The binder covered a patch of the bacterial protein YjcQ made up of a glutamate-rich stretch, a helix bearing a tyrosine, a tryptophan and further glutamates, and a loop rich in isoleucine. It was a nanobody (VHH) of 118 residues. All structures and statements about binding here came from computation, and none from measurement.

Target sequence: MDNFKIIYKILKSLEKNMGNEEFEIESISAQQLKISYEQWEQLLIMLYDAGYITGIVASQDMEEKFKHIIEPINPSITLRGMEYLASNSFMAKAREVLKMVGDII

Starting nanobody: QVQLVESGGGLVRPGGSLRLSCAASGSTSSIVVMGWYRQAPGKQRELVARITDDDYARYADSVKGRFTISRDNAKNAVYLQMNSLKPEDTAVYYCNAATIGKALQHYWGQGTQVTVSS

Residues are numbered sequentially along each chain, without an antibody numbering scheme. At the start, the binder's CDR3 ran between target residues E24 to S29 on one side and I70 to N74 on the other. Binder V32 and V33 in CDR1 and R50 and T52 in CDR2 gathered around the target's helical Y37, while the binder's own Y37, a framework residue, rested on target H68 and I70. Each trial was made on, and compared with, the baseline, meaning the best design up to that point.

Trial 1, R58->P + I100->W + G101->T + H106->R, scored below the starting design. In CDR2, R58 had formed a salt bridge with target E38, which proline cannot make. In CDR3, I100 had nestled among target I25, E26, S29 and W40, G101 had made backbone hydrogen bonds with I25 and E26, and H106 had touched I70 and E71. The variant could not be placed reliably on the target, and no single substitution could be blamed.

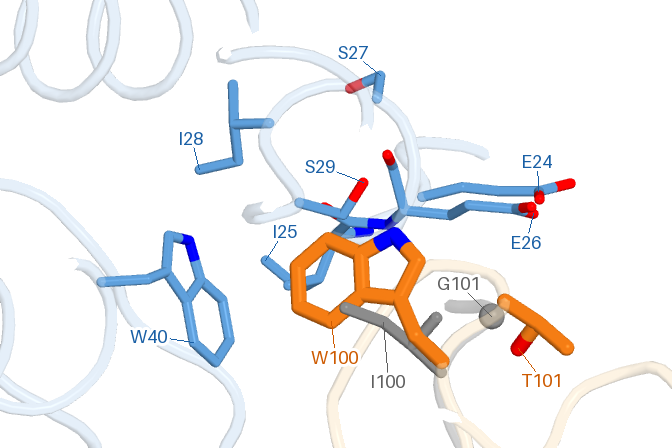
I100->W and G101->T overlaid on the baseline pose near target I25, E26, S29 and W40, with old side chains gray, new ones orange and target residues blue. Each close-up shows one of several predicted models, with close polar atoms joined by dashes; the description keeps to bonds found in a majority of the models.

Trial 2, K102->H, was a far poorer predicted binder. This CDR3 lysine had lain against target E24 and paired its backbone with I25, and with histidine the model found no dependable binding mode. Histidine is shorter, stiffer and mostly uncharged, so it probably suited this acidic stretch less well.

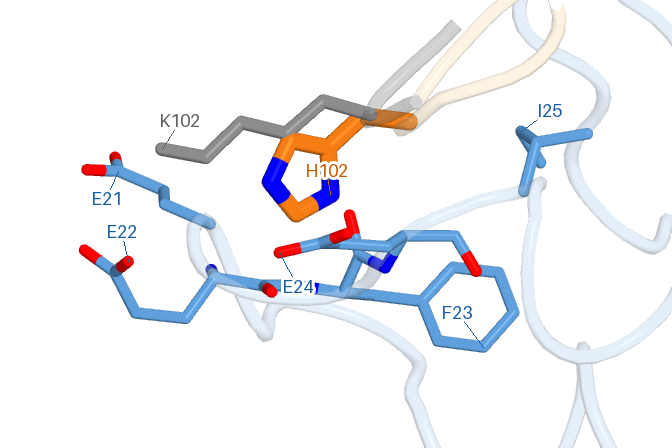
K102->H overlaid on the baseline pose beside target E22, E24 and I25.

In trial 3, R58->H + I100->E + L104->V + Q105->D gave a large predicted loss. The position of the binder became uncertain. Plausible causes included the removal of R58's charge from beside target E38, a new acid at position 100 near target E26, and the shortening of L104, which had leaned on target I73. Q105 had only grazed target P72.

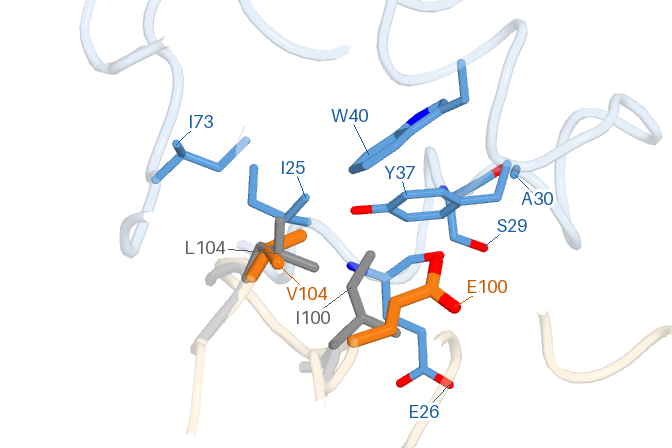
I100->E and L104->V overlaid on the baseline pose among target I25, E26, W40 and I73.

Trial 4, V32->P + R50->L + A103->V + L104->Q, scored far below the baseline. V32 and R50 had both rested on target Y37, and R50 had also formed salt bridges with E38 and E41. A103 and L104 had met target N74 and I73, respectively. The variant gave no trustworthy complex. It had both removed a paired charge and made a hydrophobic contact residue polar, and these effects could not be separated.

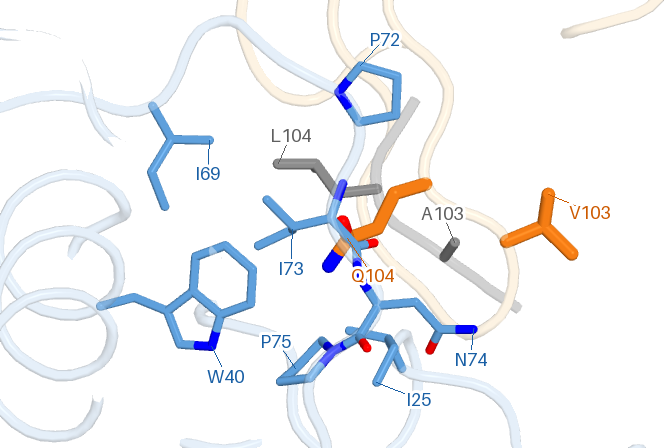
L104->Q and A103->V overlaid on the baseline pose near target W40, I73 and N74.

Trial 5, D53->N, was a better predicted binder and became the baseline. Neither residue at this CDR2 position kept a steady contact with the target, although binder L47 now touched target H68 and binder R50 touched F66. Removing a negative charge may have helped against an acidic surface, but no direct contact explained the result.

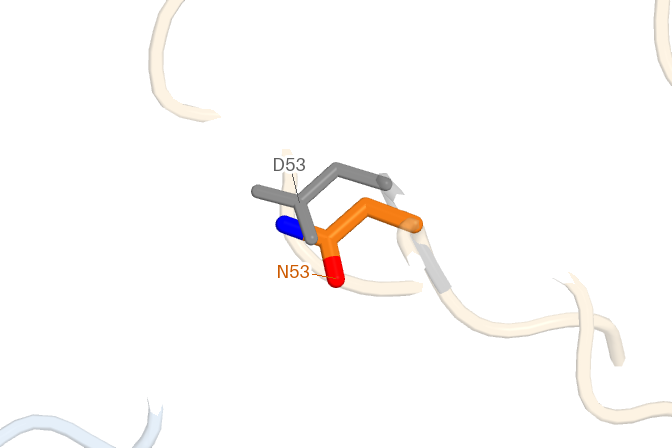
D53->N, with no target residue near enough to be drawn.

In trial 6, K102->N was expected to reduce affinity sharply. In the new baseline, the lysine formed a salt bridge with target E22 in addition to its contacts with E24 and I25. Asparagine, like histidine, left the binder without a reliable placement. Both can in principle make the same backbone hydrogen bond as lysine, which suggested that the side chain's reach and charge mattered.

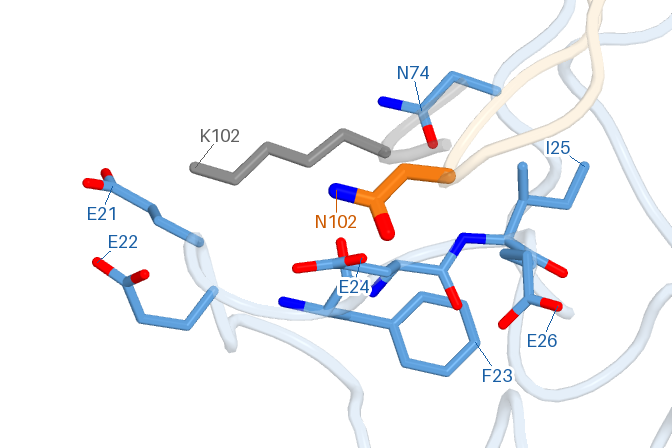
K102->N overlaid on the baseline pose beside target E22, E24 and I25.

Trial 7, Q105->D + H106->F, produced a predicted gain, and both substitutions were kept. D105 only brushed target P72, as the glutamine had. H106 had hydrogen-bonded to the backbone of target I69 and touched I70 and E71, whereas F106 gave up that bond and lay across I69, I70, E71 and P72. Target H68 gained a hydrogen bond from binder R58 and lost its contacts with binder Y37 and L47. A nonpolar ring would suit this isoleucine- and proline-bearing loop, though neither substitution was tested alone.

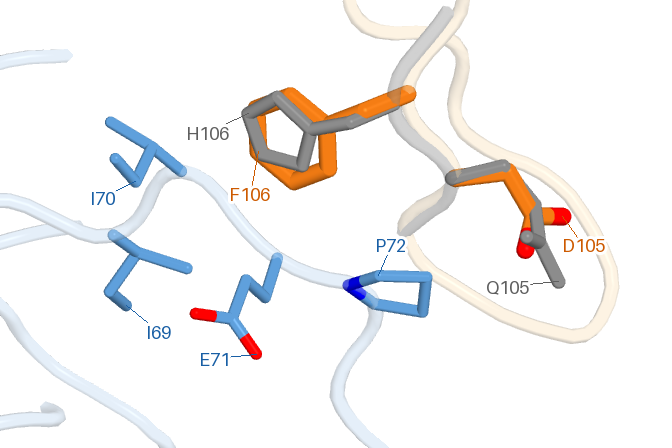
H106->F and Q105->D along target I69, I70, E71 and P72.

Trial 8, V33->Y, was expected to hurt binding. The CDR1 tyrosine sat against target Y37 just as valine had, so its bulk brought no new partner. Farther away, binder L104 left target W40 and touched I69. The larger ring may have nudged the binder out of its better fit.

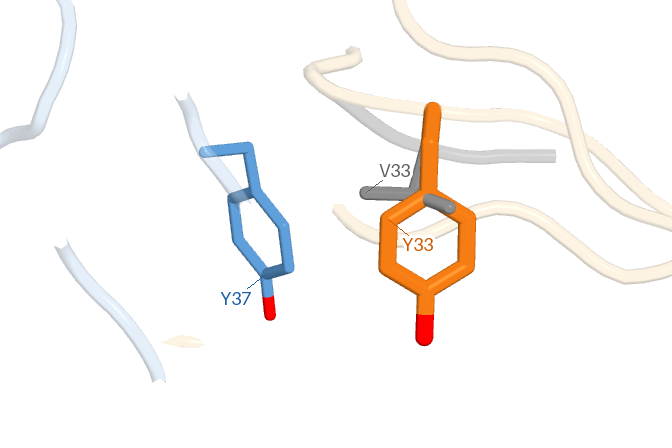
V33->Y next to target Y37.

In trial 9, A103->I scored above the baseline and was carried forward. By this stage the CDR3 alanine made only glancing contact with target I25 and I73. Isoleucine settled against target N74, and binder D105 came to rest more fully on P72. The larger side chain probably filled space that a methyl group had left open.

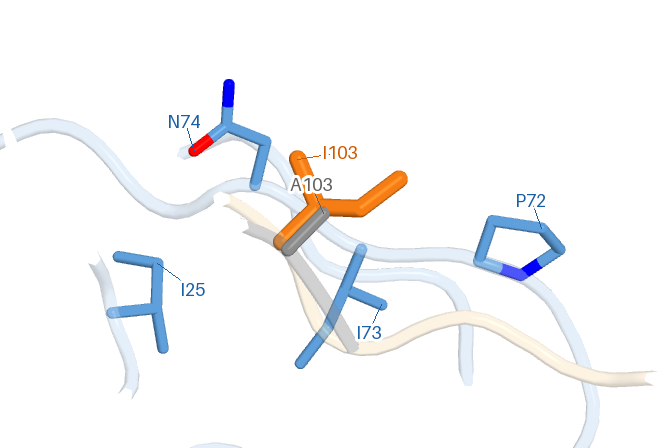
A103->I among target I25, P72, I73 and N74.

Trial 10, V33->I + R50->N + I100->V + I103->V, was a much poorer predicted binder. The nanobody adopted a different pose. I33 and N50 left target Y37 for A50 and the backbone of D49, respectively, and the salt bridges from position 50 to E38 and E41 disappeared. V100 lay on target N3, F4 and I7, and V103 skimmed N3 and Q39. Losing the arginine while trimming both CDR3 isoleucines may have left too little to hold the original site.

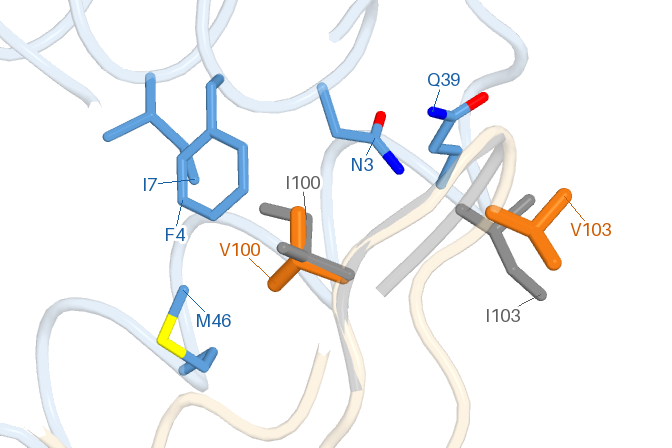
I100->V and I103->V, with the old binder overlaid on the new pose, near target N3, F4, I7 and Q39.

Trial 11, T28->I, scored about level with the baseline and was not kept. This CDR1 position had no lasting target contact with either side chain, so the added hydrophobic surface apparently had nothing to cover.

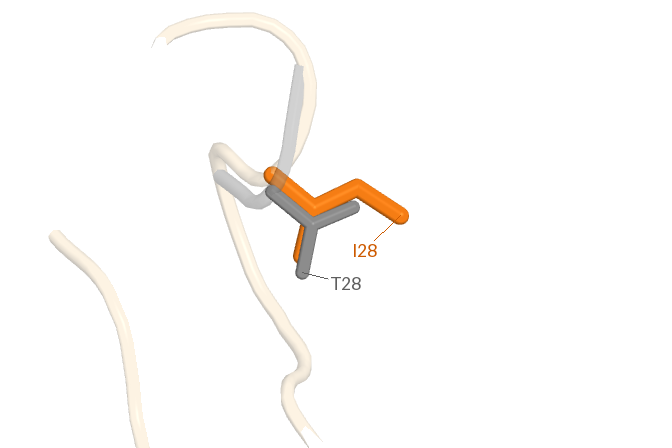
T28->I, with no target residue within drawing range.

In trial 12, A57->K left predicted binding essentially unchanged, and the baseline stood. Neither residue at this CDR2 position engaged the target steadily, and extra positive charge here brought no evident benefit. The salt bridge between binder K102 and target E22 dropped out, hinting that this particular pairing was not the whole of K102's contribution.

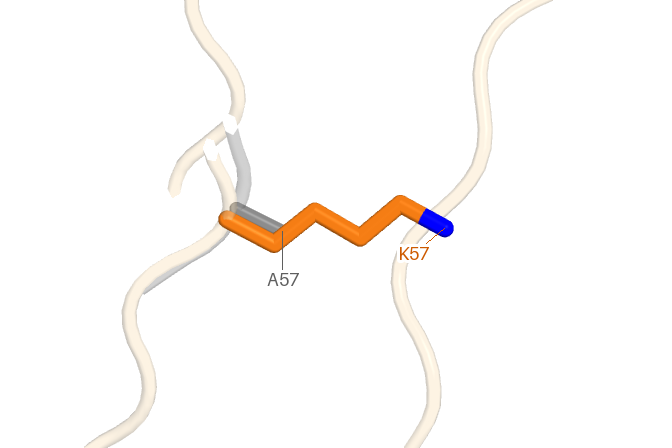
A57->K, with no target residue close enough to show.

Trial 13, R50->D, brought a large predicted loss. The arginine had lain on target Y37 while bridging to E38 and E41, and without it no credible complex emerged. Aspartate is much shorter and would bring a negative charge toward those glutamates, probably replacing attraction with repulsion.

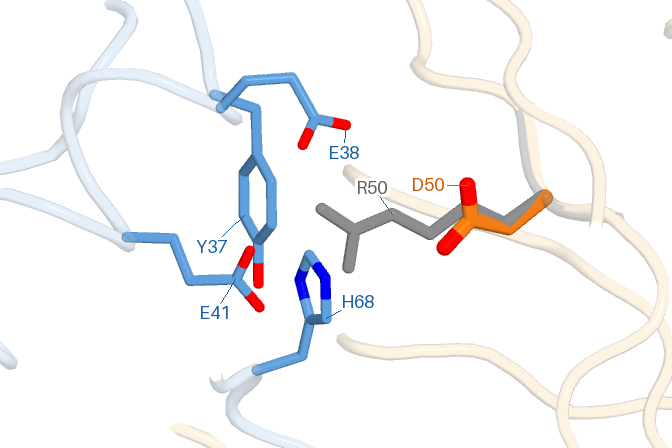
R50->D overlaid on the baseline pose facing target Y37, E38 and E41.

Trial 14, R50->Y, also scored far below the baseline, with the binder's placement unresolved. Tyrosine could in principle pack against target Y37, but it cannot form salt bridges with E38 and E41. Since a large neutral residue fared badly too, the loss of the positive charge was a likelier common cause than repulsion alone.

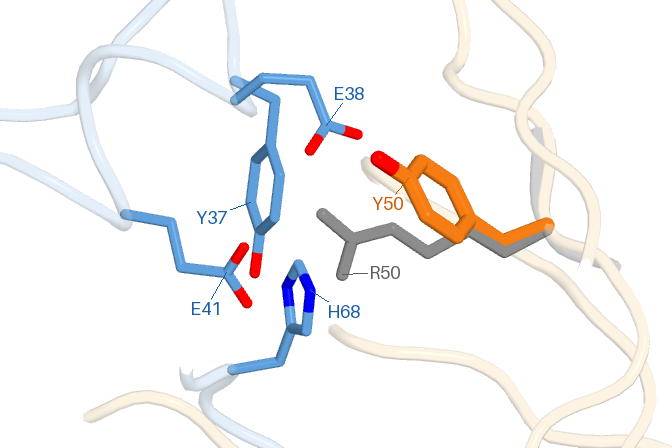
R50->Y overlaid on the baseline pose near target Y37, E38 and E41.

In trial 15, V33->T + Y56->G + N96->H + A98->G was expected to enhance affinity, and the whole set entered the baseline. T33, close to valine in size and shape, stayed against target Y37. In CDR3, N96 had made no steady contact, whereas H96 reached target I70, resting on it and hydrogen-bonding to its backbone. The glycines gave up the contact of CDR2's Y56 with target E38 and the faint one of CDR3's A98 with target Y37.

Elsewhere, binder D54 gained a hydrogen bond to the backbone of target Y37, and K102 traded its packing on E24 for a backbone hydrogen bond. The added polar contacts were a plausible source of the predicted gain, but the credit belonged to the set as a whole.

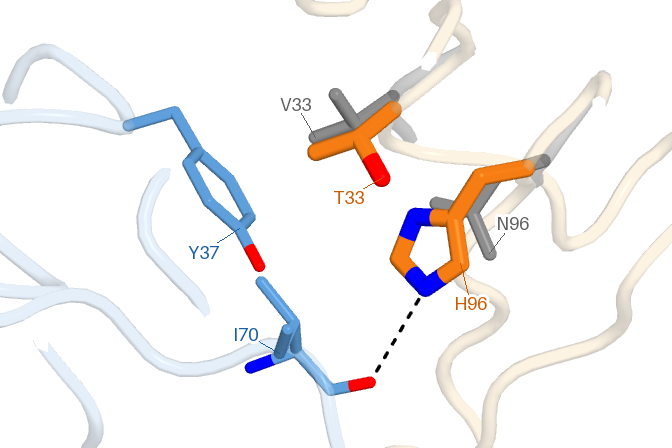
V33->T and N96->H with target Y37 and I70.

Trial 16 applied K102->H to this baseline and was expected to hurt binding severely. The lysine had been lying against target E22 and forming a salt bridge with it, with backbone hydrogen bonds to E24 and I25. Histidine again yielded no reliable complex, so the changes accumulated since trial 2 had not made the lysine dispensable.

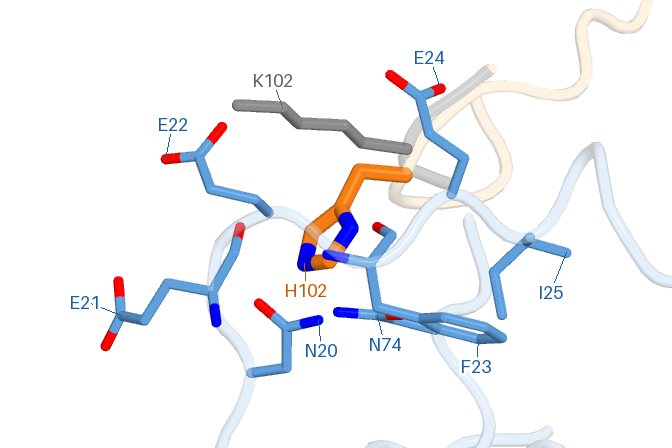
K102->H overlaid on the baseline pose along target E22, F23, E24 and I25.

Trial 17, a return to R50->Y, was a far poorer predicted binder. The arginine had still been touching target Y37 and pairing with E38 and E41, and the variant could not be positioned with any certainty. The newer hydrogen bonds from binder D54 and H96 apparently could not replace those salt bridges.

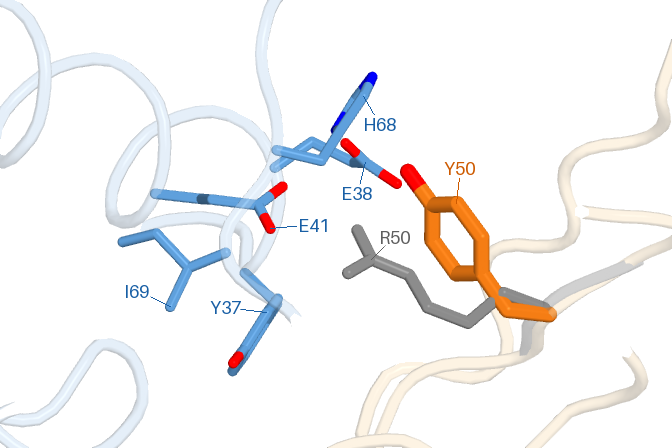
R50->Y overlaid on the baseline pose beside target Y37, E38, E41 and H68.

In trial 18, G101->P gave a steep predicted loss. The CDR3 glycine had hydrogen-bonded, backbone to backbone, with target I25 and E26, and the proline variant had no dependable pose. Proline lacks an amide hydrogen and restricts the backbone, so it probably disrupted that pairing. Threonine, tried here within the unsuccessful set of trial 1, would also restrict the backbone more than glycine does.

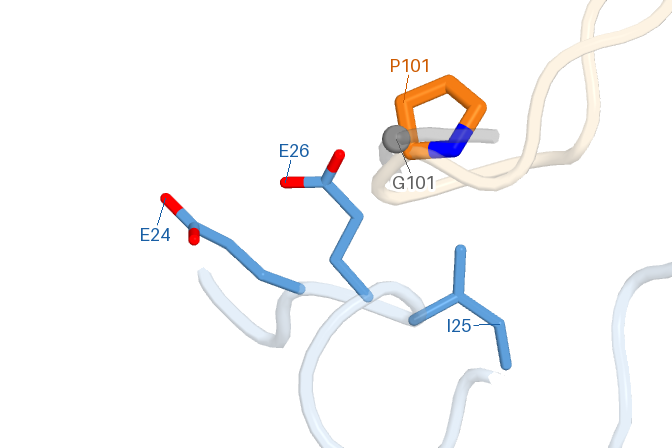
G101->P beside target E24, I25 and E26.

The best design overall was that of trial 15, which carried V33->T + D53->N + Y56->G + N96->H + A98->G + A103->I + Q105->D + H106->F. It was a far better predicted binder than the starting nanobody, and its interface was modelled with confidence.

Final nanobody: QVQLVESGGGLVRPGGSLRLSCAASGSTSSIVTMGWYRQAPGKQRELVARITNDDGARYADSVKGRFTISRDNAKNAVYLQMNSLKPEDTAVYYCHAGTIGKILDFYWGQGTQVTVSS

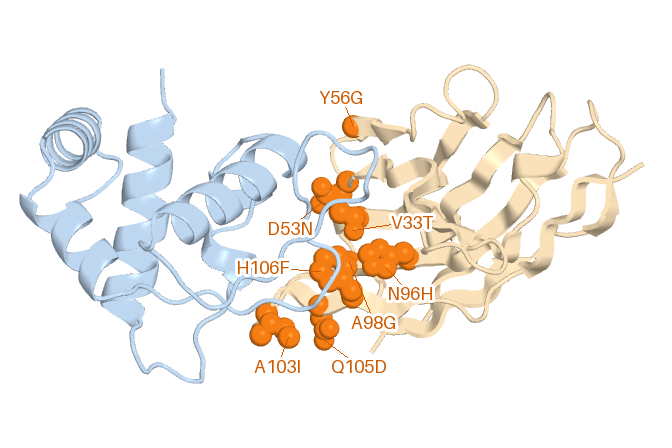
The whole final complex, with the target pale blue, the binder pale orange and side chains that differ from the start as orange spheres.

Against this target, the predictions favored long, positively charged side chains where the binder met the glutamates: R50 at target E38 and E41, and K102 along E22 to E24. They also favored a glycine at 101, whose backbone paired with target I25 and E26. Binder R58, bridging to target E38 and E64, and the hydrophobic I100 and L104 around target I25, W40 and I73 stayed in the best design, though they were only ever changed in groups.

Along the target's I69 to N74 loop, the predictions favored fuller coverage, with isoleucine at binder position 103 and, as parts of combined changes, phenylalanine at 106 and histidine at 96. Beside target Y37, a compact valine or threonine suited binder position 33. They argued against a bulky ring at 33, proline at 101, and any of the neutral or acidic replacements tried for R50 and K102, and they showed no benefit from adding hydrophobic bulk at 28 or charge at 57.